A phenylalanine sat in the middle of the site, its ring projecting from a helix among leucines, threonines and serines. It belonged to the target, a tetratricopeptide repeat-containing protein from Saccharopolyspora antimicrobica.

Target sequence: MQLEEVLASQLQTLGPRDPDTLATRHSLIFLRGLTGDADVAITELEELLTERIAVLGPASPVTLTTRHSLAFFRGQTGDVTGAVSELETVLAAQREIRGDRHPDTLATQQDLEYWRDLN

The starting design, a 74-residue minibinder: SIKEVLEEAKEVAELLDEDEKAVVEEFIEKAEELLEGGIPSGAAAILEEAIKILIHQLTMLKKLKREKKEEGEN

Co-folded model of the target and the binder:
Amino acid sequence: MQLEEVLASQLQTLGPRDPDTLATRHSLIFLRGLTGDADVAITELEELLTERIAVLGPASPVTLTTRHSLAFFRGQTGDVTGAVSELETVLAAQREIRGDRHPDTLATQQDLEYWRDLN
Amino acid sequence: SIKEVLEEAKEVAELLDEDEKAVVEEFIEKAEELLEGGIPSGAAAILEEAIKILIHQLTMLKKLKREKKEEGEN
């Protein structure tokens, strides 16, 4: 698969922790999670989250985007409590860094309401 | 708009072998179904970002294939 070849090349030339390598992993996980088993996507996102925390820290925008993806797939598998927990972590960090009125903070609040009011 | 991003992804997917193109087209179809069925606004933004990253990787692959073809002609 050509996209897997891109990832393999990035692993060899850039290393497993390079931002471009991690971005390619994130896209592949999302693609596979939407077309396949969301439980596998959750496992892979947990691993990616660990790597992004180690490289960029827990409050980096990219790290928070990873938590948002994790929340989405947890909600998709019926783990609404897990989805809310991840988004509460994201919201707390966004409020600290960017404030209550930032578009990203507002979007996270809307997502929390979505999962709490679902259906 | 995310619809334009999805159309761009379809165009760039033509660069892939048929097996991988089929996977990317299935992803695009699932993305369209989610958007029509309603998804959280944060999830929609994450989906759009994932698609843009995918388009970027496919565009880089296209450039690599063109460069290899030009080098092979020399």

The binder laid helix 3 across that phenylalanine, Phe30, and helix 2 against the target's Leu31, Leu34 and Thr35. Each variant was made from the running best and compared with it. All structures and outcomes here were computed, and none was measured.

## Position 16

With p.Leu16Lys, in a binder loop, the design ranked lower than the start. The leucine had made no consistent contact with the target, and the variant could not be placed reliably, so the contacts offered no explanation.

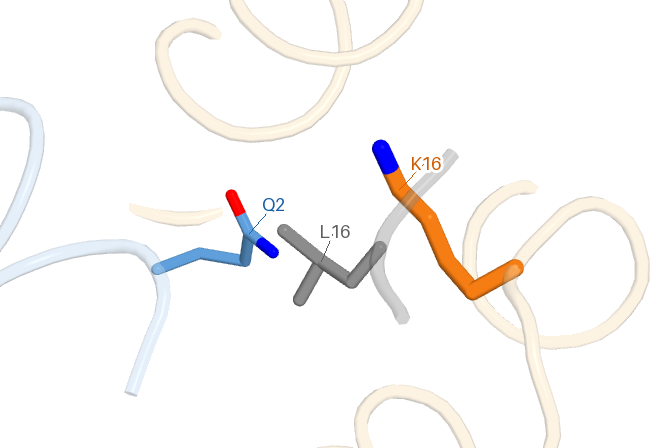
The p.Leu16Lys substitution near target Gln2, with the old side chain gray, the new one orange and the target blue. Throughout, dashed lines are the polar contacts of just the one model drawn; the text counts only contacts that most of the models share.

## Positions 50 and 54

Together, p.Ala50Tyr and p.Leu54Glu came out far behind in the prediction. These helix 3 positions had rested against the target's Phe30 and Leu3, respectively, and no dependable arrangement emerged afterward. Crowding by tyrosine or a charge in greasy surroundings could have been responsible.

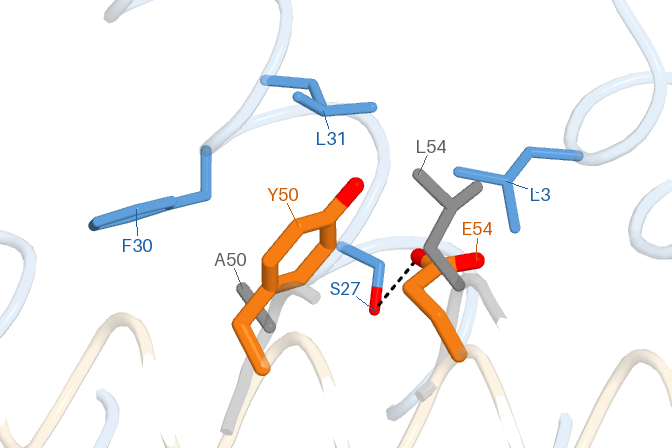
Substitutions p.Ala50Tyr and p.Leu54Glu with target Leu3, Ser27, Phe30 and Leu31.

## Position 54

The substitution p.Leu54Ala left the ranking about unchanged. Alanine still reached the target's Leu3, suggesting that leucine's full bulk was unnecessary here.

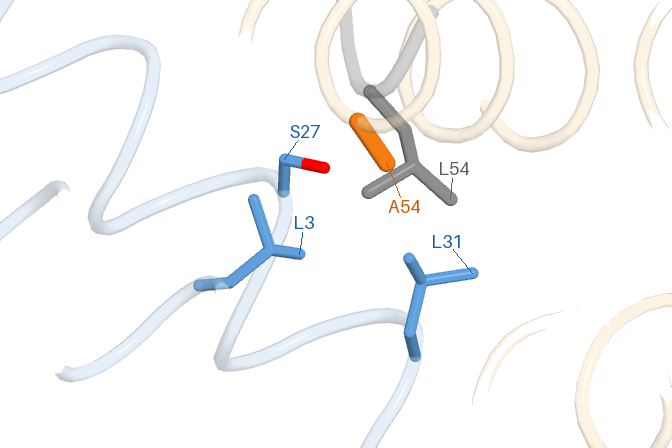
A view of p.Leu54Ala with target Leu3, Ser27 and Leu31.

## Position 26

Reversing a helix 2 charge with p.Glu26Lys made no real difference. Lysine kept the contact with target Thr35 and added a hydrogen bond to its backbone, without evident benefit.

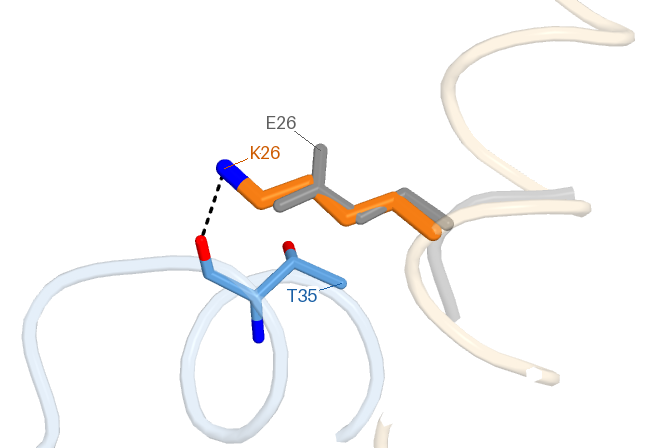
The p.Glu26Lys substitution beside target Thr35.

## Position 17

The loop variant p.Asp17His ranked about level with the start. Aspartate had hydrogen-bonded to target Gln2, whereas histidine found no lasting partner, so that bond probably contributed little.

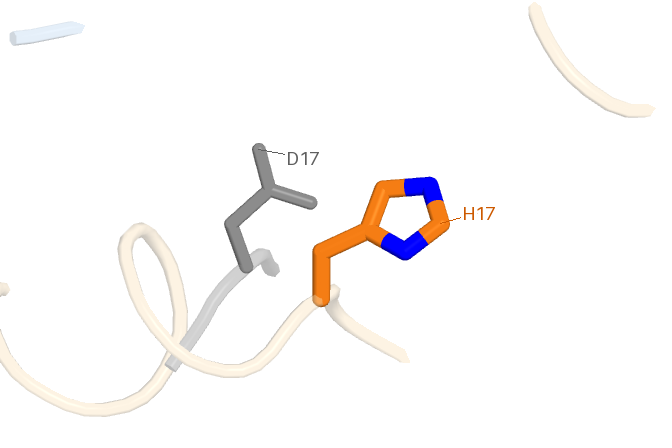
The p.Asp17His site, with the old binder overlaid on the new pose and no target residue near enough to draw.

## Positions 20 and 23

Pairing p.Glu20Asp with p.Val23Ser in helix 2 produced roughly a tie. Aspartate stayed against target Gln2 and hydrogen-bonded to it, while serine gave up valine's contacts with target Met1 and Leu31. The start remained the running best.

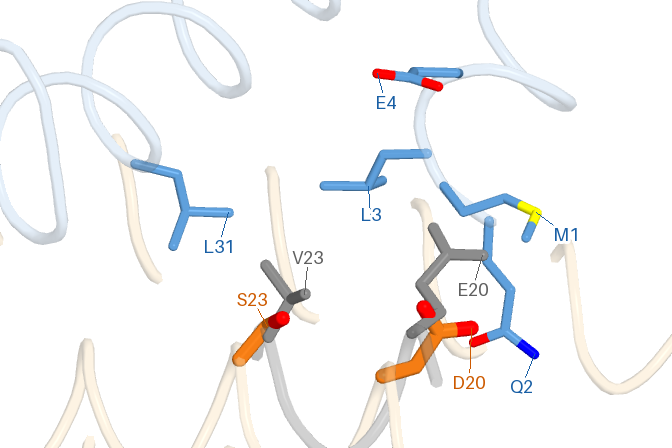
Substitutions p.Glu20Asp and p.Val23Ser with target Met1, Gln2, Leu3, Glu4 and Leu31.

## Position 43

With p.Ala43Ile, early in helix 3, the design came out far ahead in the prediction and became the running best. Alanine had offered only a backbone hydrogen bond to target Asp111. Isoleucine kept that bond and also reached the target's His68 and Phe72. Its branched hydrocarbon probably filled space beside those rings that a methyl group had left empty.

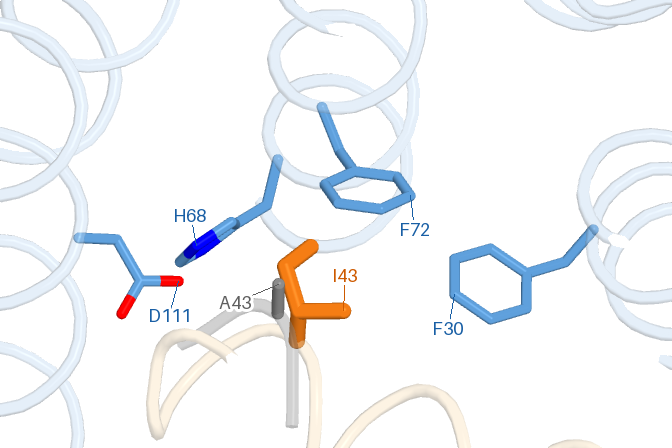
The p.Ala43Ile substitution among target Phe30, His68, Phe72 and Asp111.

## Position 30

Added to that design, p.Lys30Leu ranked far lower. The helix 2 lysine had spanned target Leu34 and Thr35, but leucine met only Thr35, and binder Glu26 and Phe27 both lost touch with that threonine. Lysine's long carbon stem can serve as a packing surface, and its reach may have helped seat the helix.

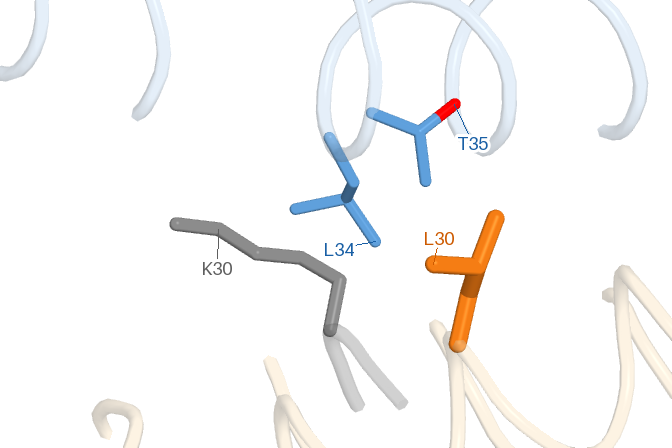
A view of p.Lys30Leu with target Leu34 and Thr35.

## Positions 16 and 20

The combination of p.Leu16Met and p.Glu20Arg fell behind the running best. Binder Leu16 had grazed target Gln2, and binder Glu20 had hydrogen-bonded to it; neither replacement held a contact. A salt bridge between binder Lys65 and target Glu5 also disappeared. Neither substitution could be blamed individually.

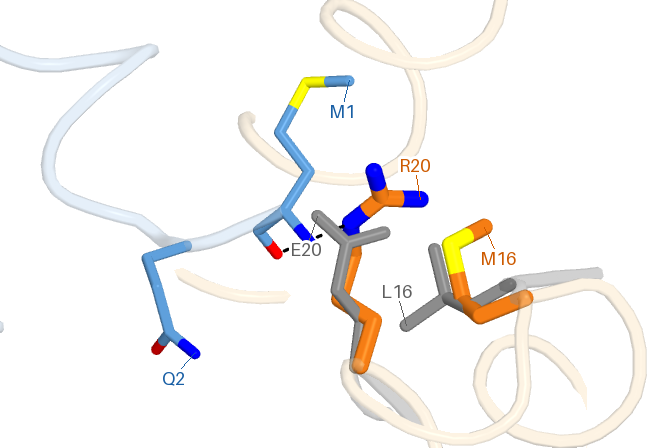
Substitutions p.Leu16Met and p.Glu20Arg near target Met1 and Gln2.

## Position 61

Late in helix 3, p.Leu61Glu lowered the ranking. Leucine had lain against target Gln2 and Val6. Glutamate lost the valine contact and sat close to target Glu5, where the two negative charges probably repelled each other.

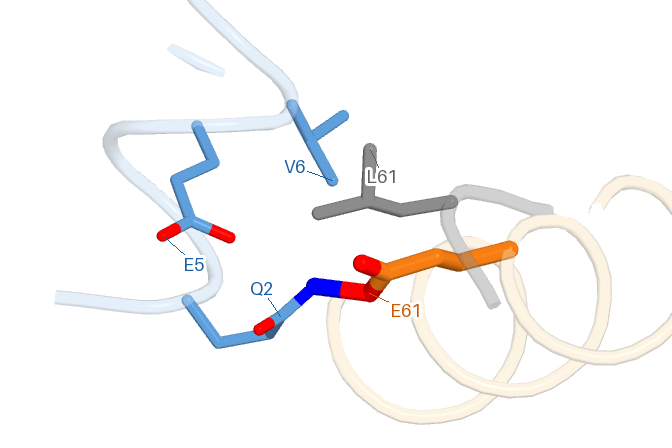
The p.Leu61Glu substitution with target Gln2, Glu5 and Val6.

## Positions 46 and 47

A variant carrying p.Ile46Tyr and p.Leu47Ala came out behind in the prediction. Both helix 3 positions still touched target Phe30. Tyrosine gained hydrogen bonds to the target's His26 and Ser27 but lost isoleucine's contact with its His68. The new bonds may not have repaid a poorer fit, though trimming the neighboring leucine could equally have mattered.

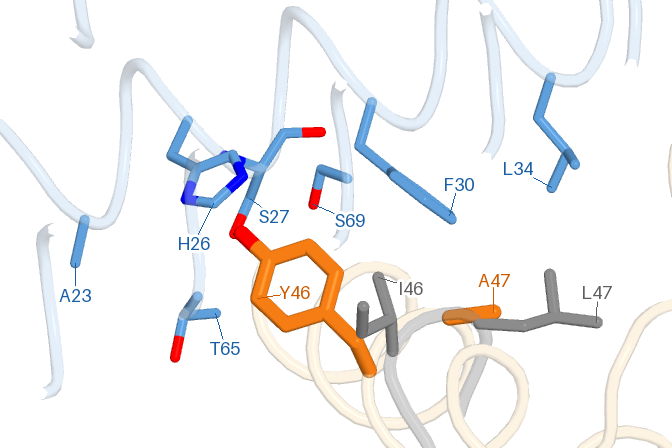
Substitutions p.Ile46Tyr and p.Leu47Ala amid target residues including His26, Ser27, Phe30 and Thr65.

## Positions 27 and 41

Introducing p.Phe27Trp and p.Ser41Pro ranked the design higher, and both joined Ile43 in the running best. On helix 2, tryptophan retained phenylalanine's contacts with target Leu3, Leu31, Arg32 and Thr35, added Met1, and hydrogen-bonded to Thr35, which a phenylalanine side chain cannot readily do.

Proline traded serine's hydrogen bonds with target Gln110 and Asp111 for simple contact with Gln110. Proline often suits the first turn of a helix and may have steadied helix 3, but the credit could not be divided.

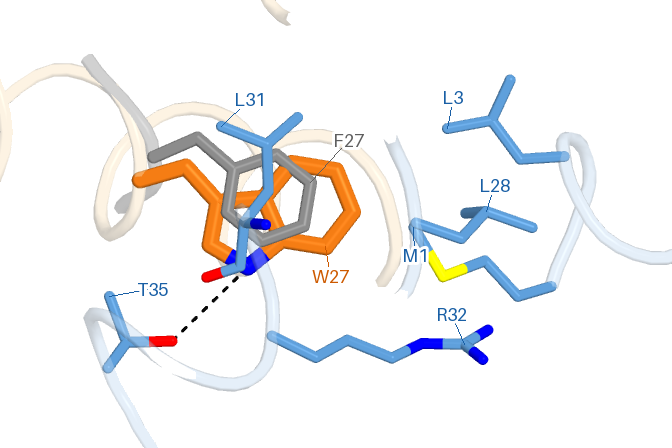
The p.Phe27Trp substitution with target Met1, Leu3, Leu28, Leu31, Arg32 and Thr35.

## Position 20

On this background, p.Glu20Tyr came out behind. Glutamate had touched target Met1 and hydrogen-bonded to Gln2, while tyrosine merely leaned on Gln2. Binder Trp27 also lost its contact with target Met1 and its bond to Thr35, so the added ring may have disturbed its neighborhood.

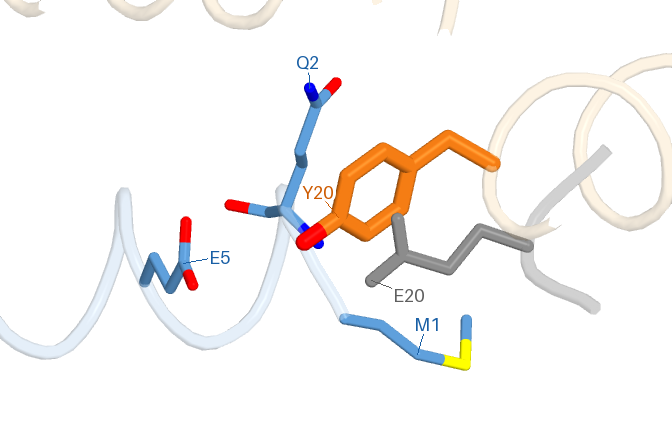
A view of p.Glu20Tyr with target Met1, Gln2 and Glu5.

## Position 61 again

The p.Leu61Ala variant ranked about the same as the running best and was not kept. Alanine only brushed target Val6, where leucine had contacted both Gln2 and Val6. This suggested that glutamate's earlier penalty came more from its charge than from lost packing.

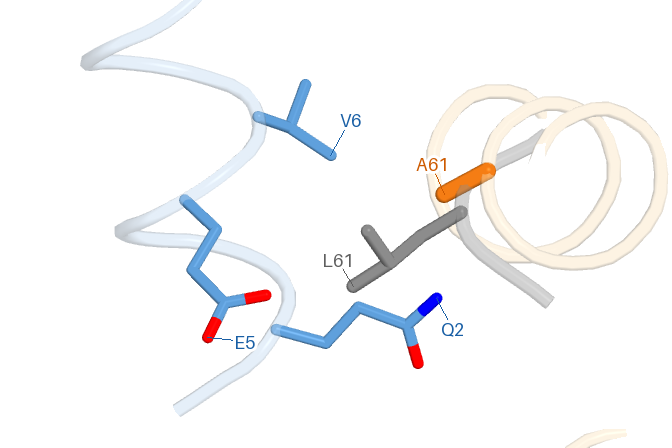
The p.Leu61Ala substitution with target Gln2, Glu5 and Val6.

## Position 26 again

With p.Glu26Pro, the ranking hardly moved, and glutamate stayed. Contact with target Thr35 became marginal. Although proline can strain a helix, the prediction tolerated it here, as it had lysine.

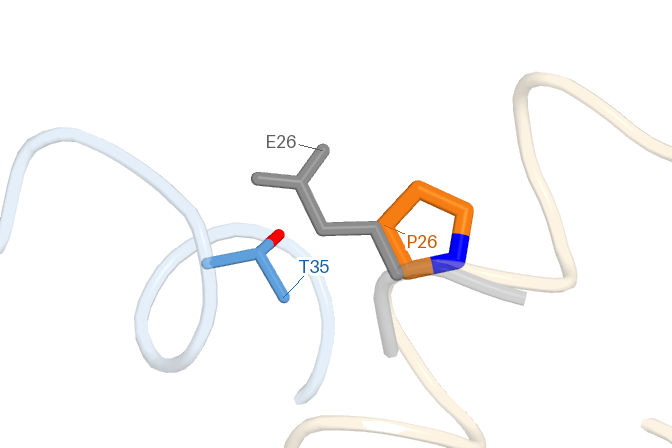
A view of p.Glu26Pro beside target Thr35.

## Position 65

Toward the end of helix 3, p.Lys65Arg came out ahead and was carried forward. Its own contacts explained little: lysine had skimmed target Gln2, and arginine skimmed Val6. Elsewhere, binder Ile53 gained contact with target Thr24, and binder Gln57 gained a backbone hydrogen bond with target Gln10. Binder Glu20 moved onto target Leu3, surrendering its bonds to Gln2. The benefit may have come from this reseating.

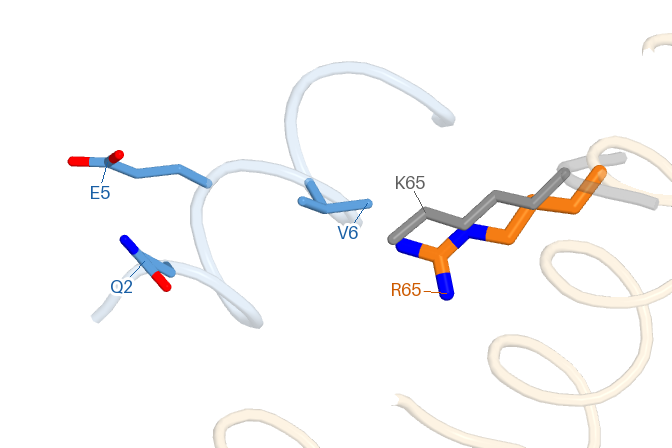
The p.Lys65Arg substitution near target Gln2, Glu5 and Val6.

## Positions 40 and 49

Combining p.Pro40Leu with p.Glu49Asp put the design far behind in the prediction. In the loop before helix 3, leucine kept proline's contacts with target Asp111 and Tyr114 and added Phe72 and Trp115. Within the helix, aspartate lost glutamate's faint contact with target Ser27. A looser loop or aspartate's weaker helix preference might have outweighed the added contacts.

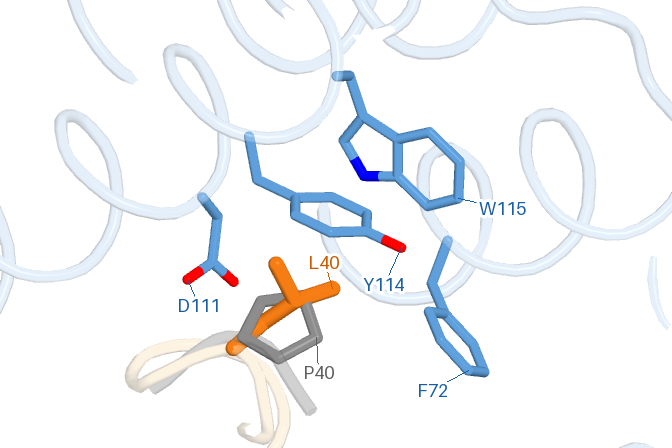
The p.Pro40Leu substitution with target Phe72, Asp111, Tyr114 and Trp115.

## Position 46

Removing a side chain with p.Ile46Gly ranked the design far lower. Isoleucine had nestled among target Phe30, Thr65 and His68, whereas glycine scarcely reached Phe30. The substitution probably left a cavity and made helix 3 more flexible.

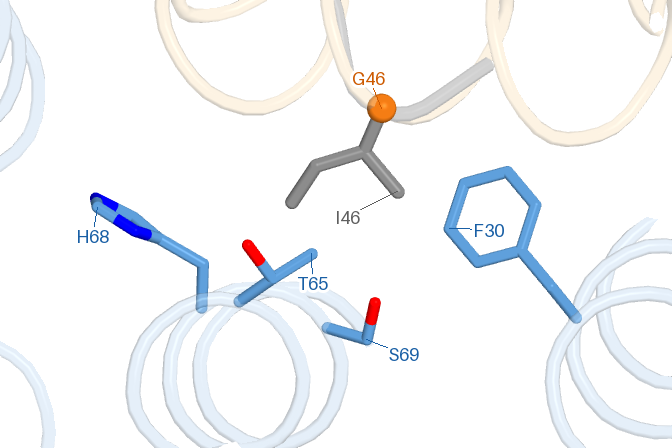
A view of p.Ile46Gly with target Phe30, Thr65, His68 and Ser69.

## What the predictions favored

The overall best carried p.Phe27Trp, p.Ser41Pro, p.Ala43Ile and p.Lys65Arg. It ranked far higher than the start, with a confidently predicted interface.

Final sequence: SIKEVLEEAKEVAELLDEDEKAVVEEWIEKAEELLEGGIPPGIAAILEEAIKILIHQLTMLKKLRREKKEEGEN

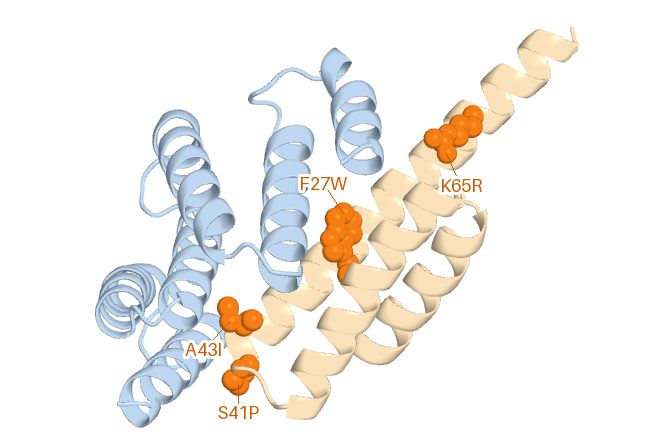
The final complex, with the target pale blue, the binder pale orange and side chains changed from the start as orange spheres.

The predictions favored branched hydrophobic side chains on helix 3 against the target's Phe30, His68 and Phe72. Binder Ile43 and Ile46 had the clearest support, with Leu47 alongside them. Nearby, the binder's backbone at positions 42 and 43 bonded to target Asp111, just after prolines at 40 and 41, whose roles were tested only in paired substitutions.

On helix 2, the favored design placed a large aromatic, Trp27, against target Leu3, Leu31 and Thr35, and kept the long Lys30 across target Leu34 and Thr35. An acidic residue appeared to suit binder position 20, and arginine outranked lysine at 65. Binder positions 17, 23 and 26 tolerated the changes tried, and 54 and 61 accepted alanine.

The predictions disfavored glycine at binder position 46, leucine at 30, tyrosine at 20, lysine at 16 and a negative charge at 61 beside target Glu5. They also went strongly against the binder pairs Tyr50 with Glu54 and Leu40 with Asp49. Extra contacts alone were a poor guide, and the clearest preference was for nonpolar side chains that fitted among the target's rings.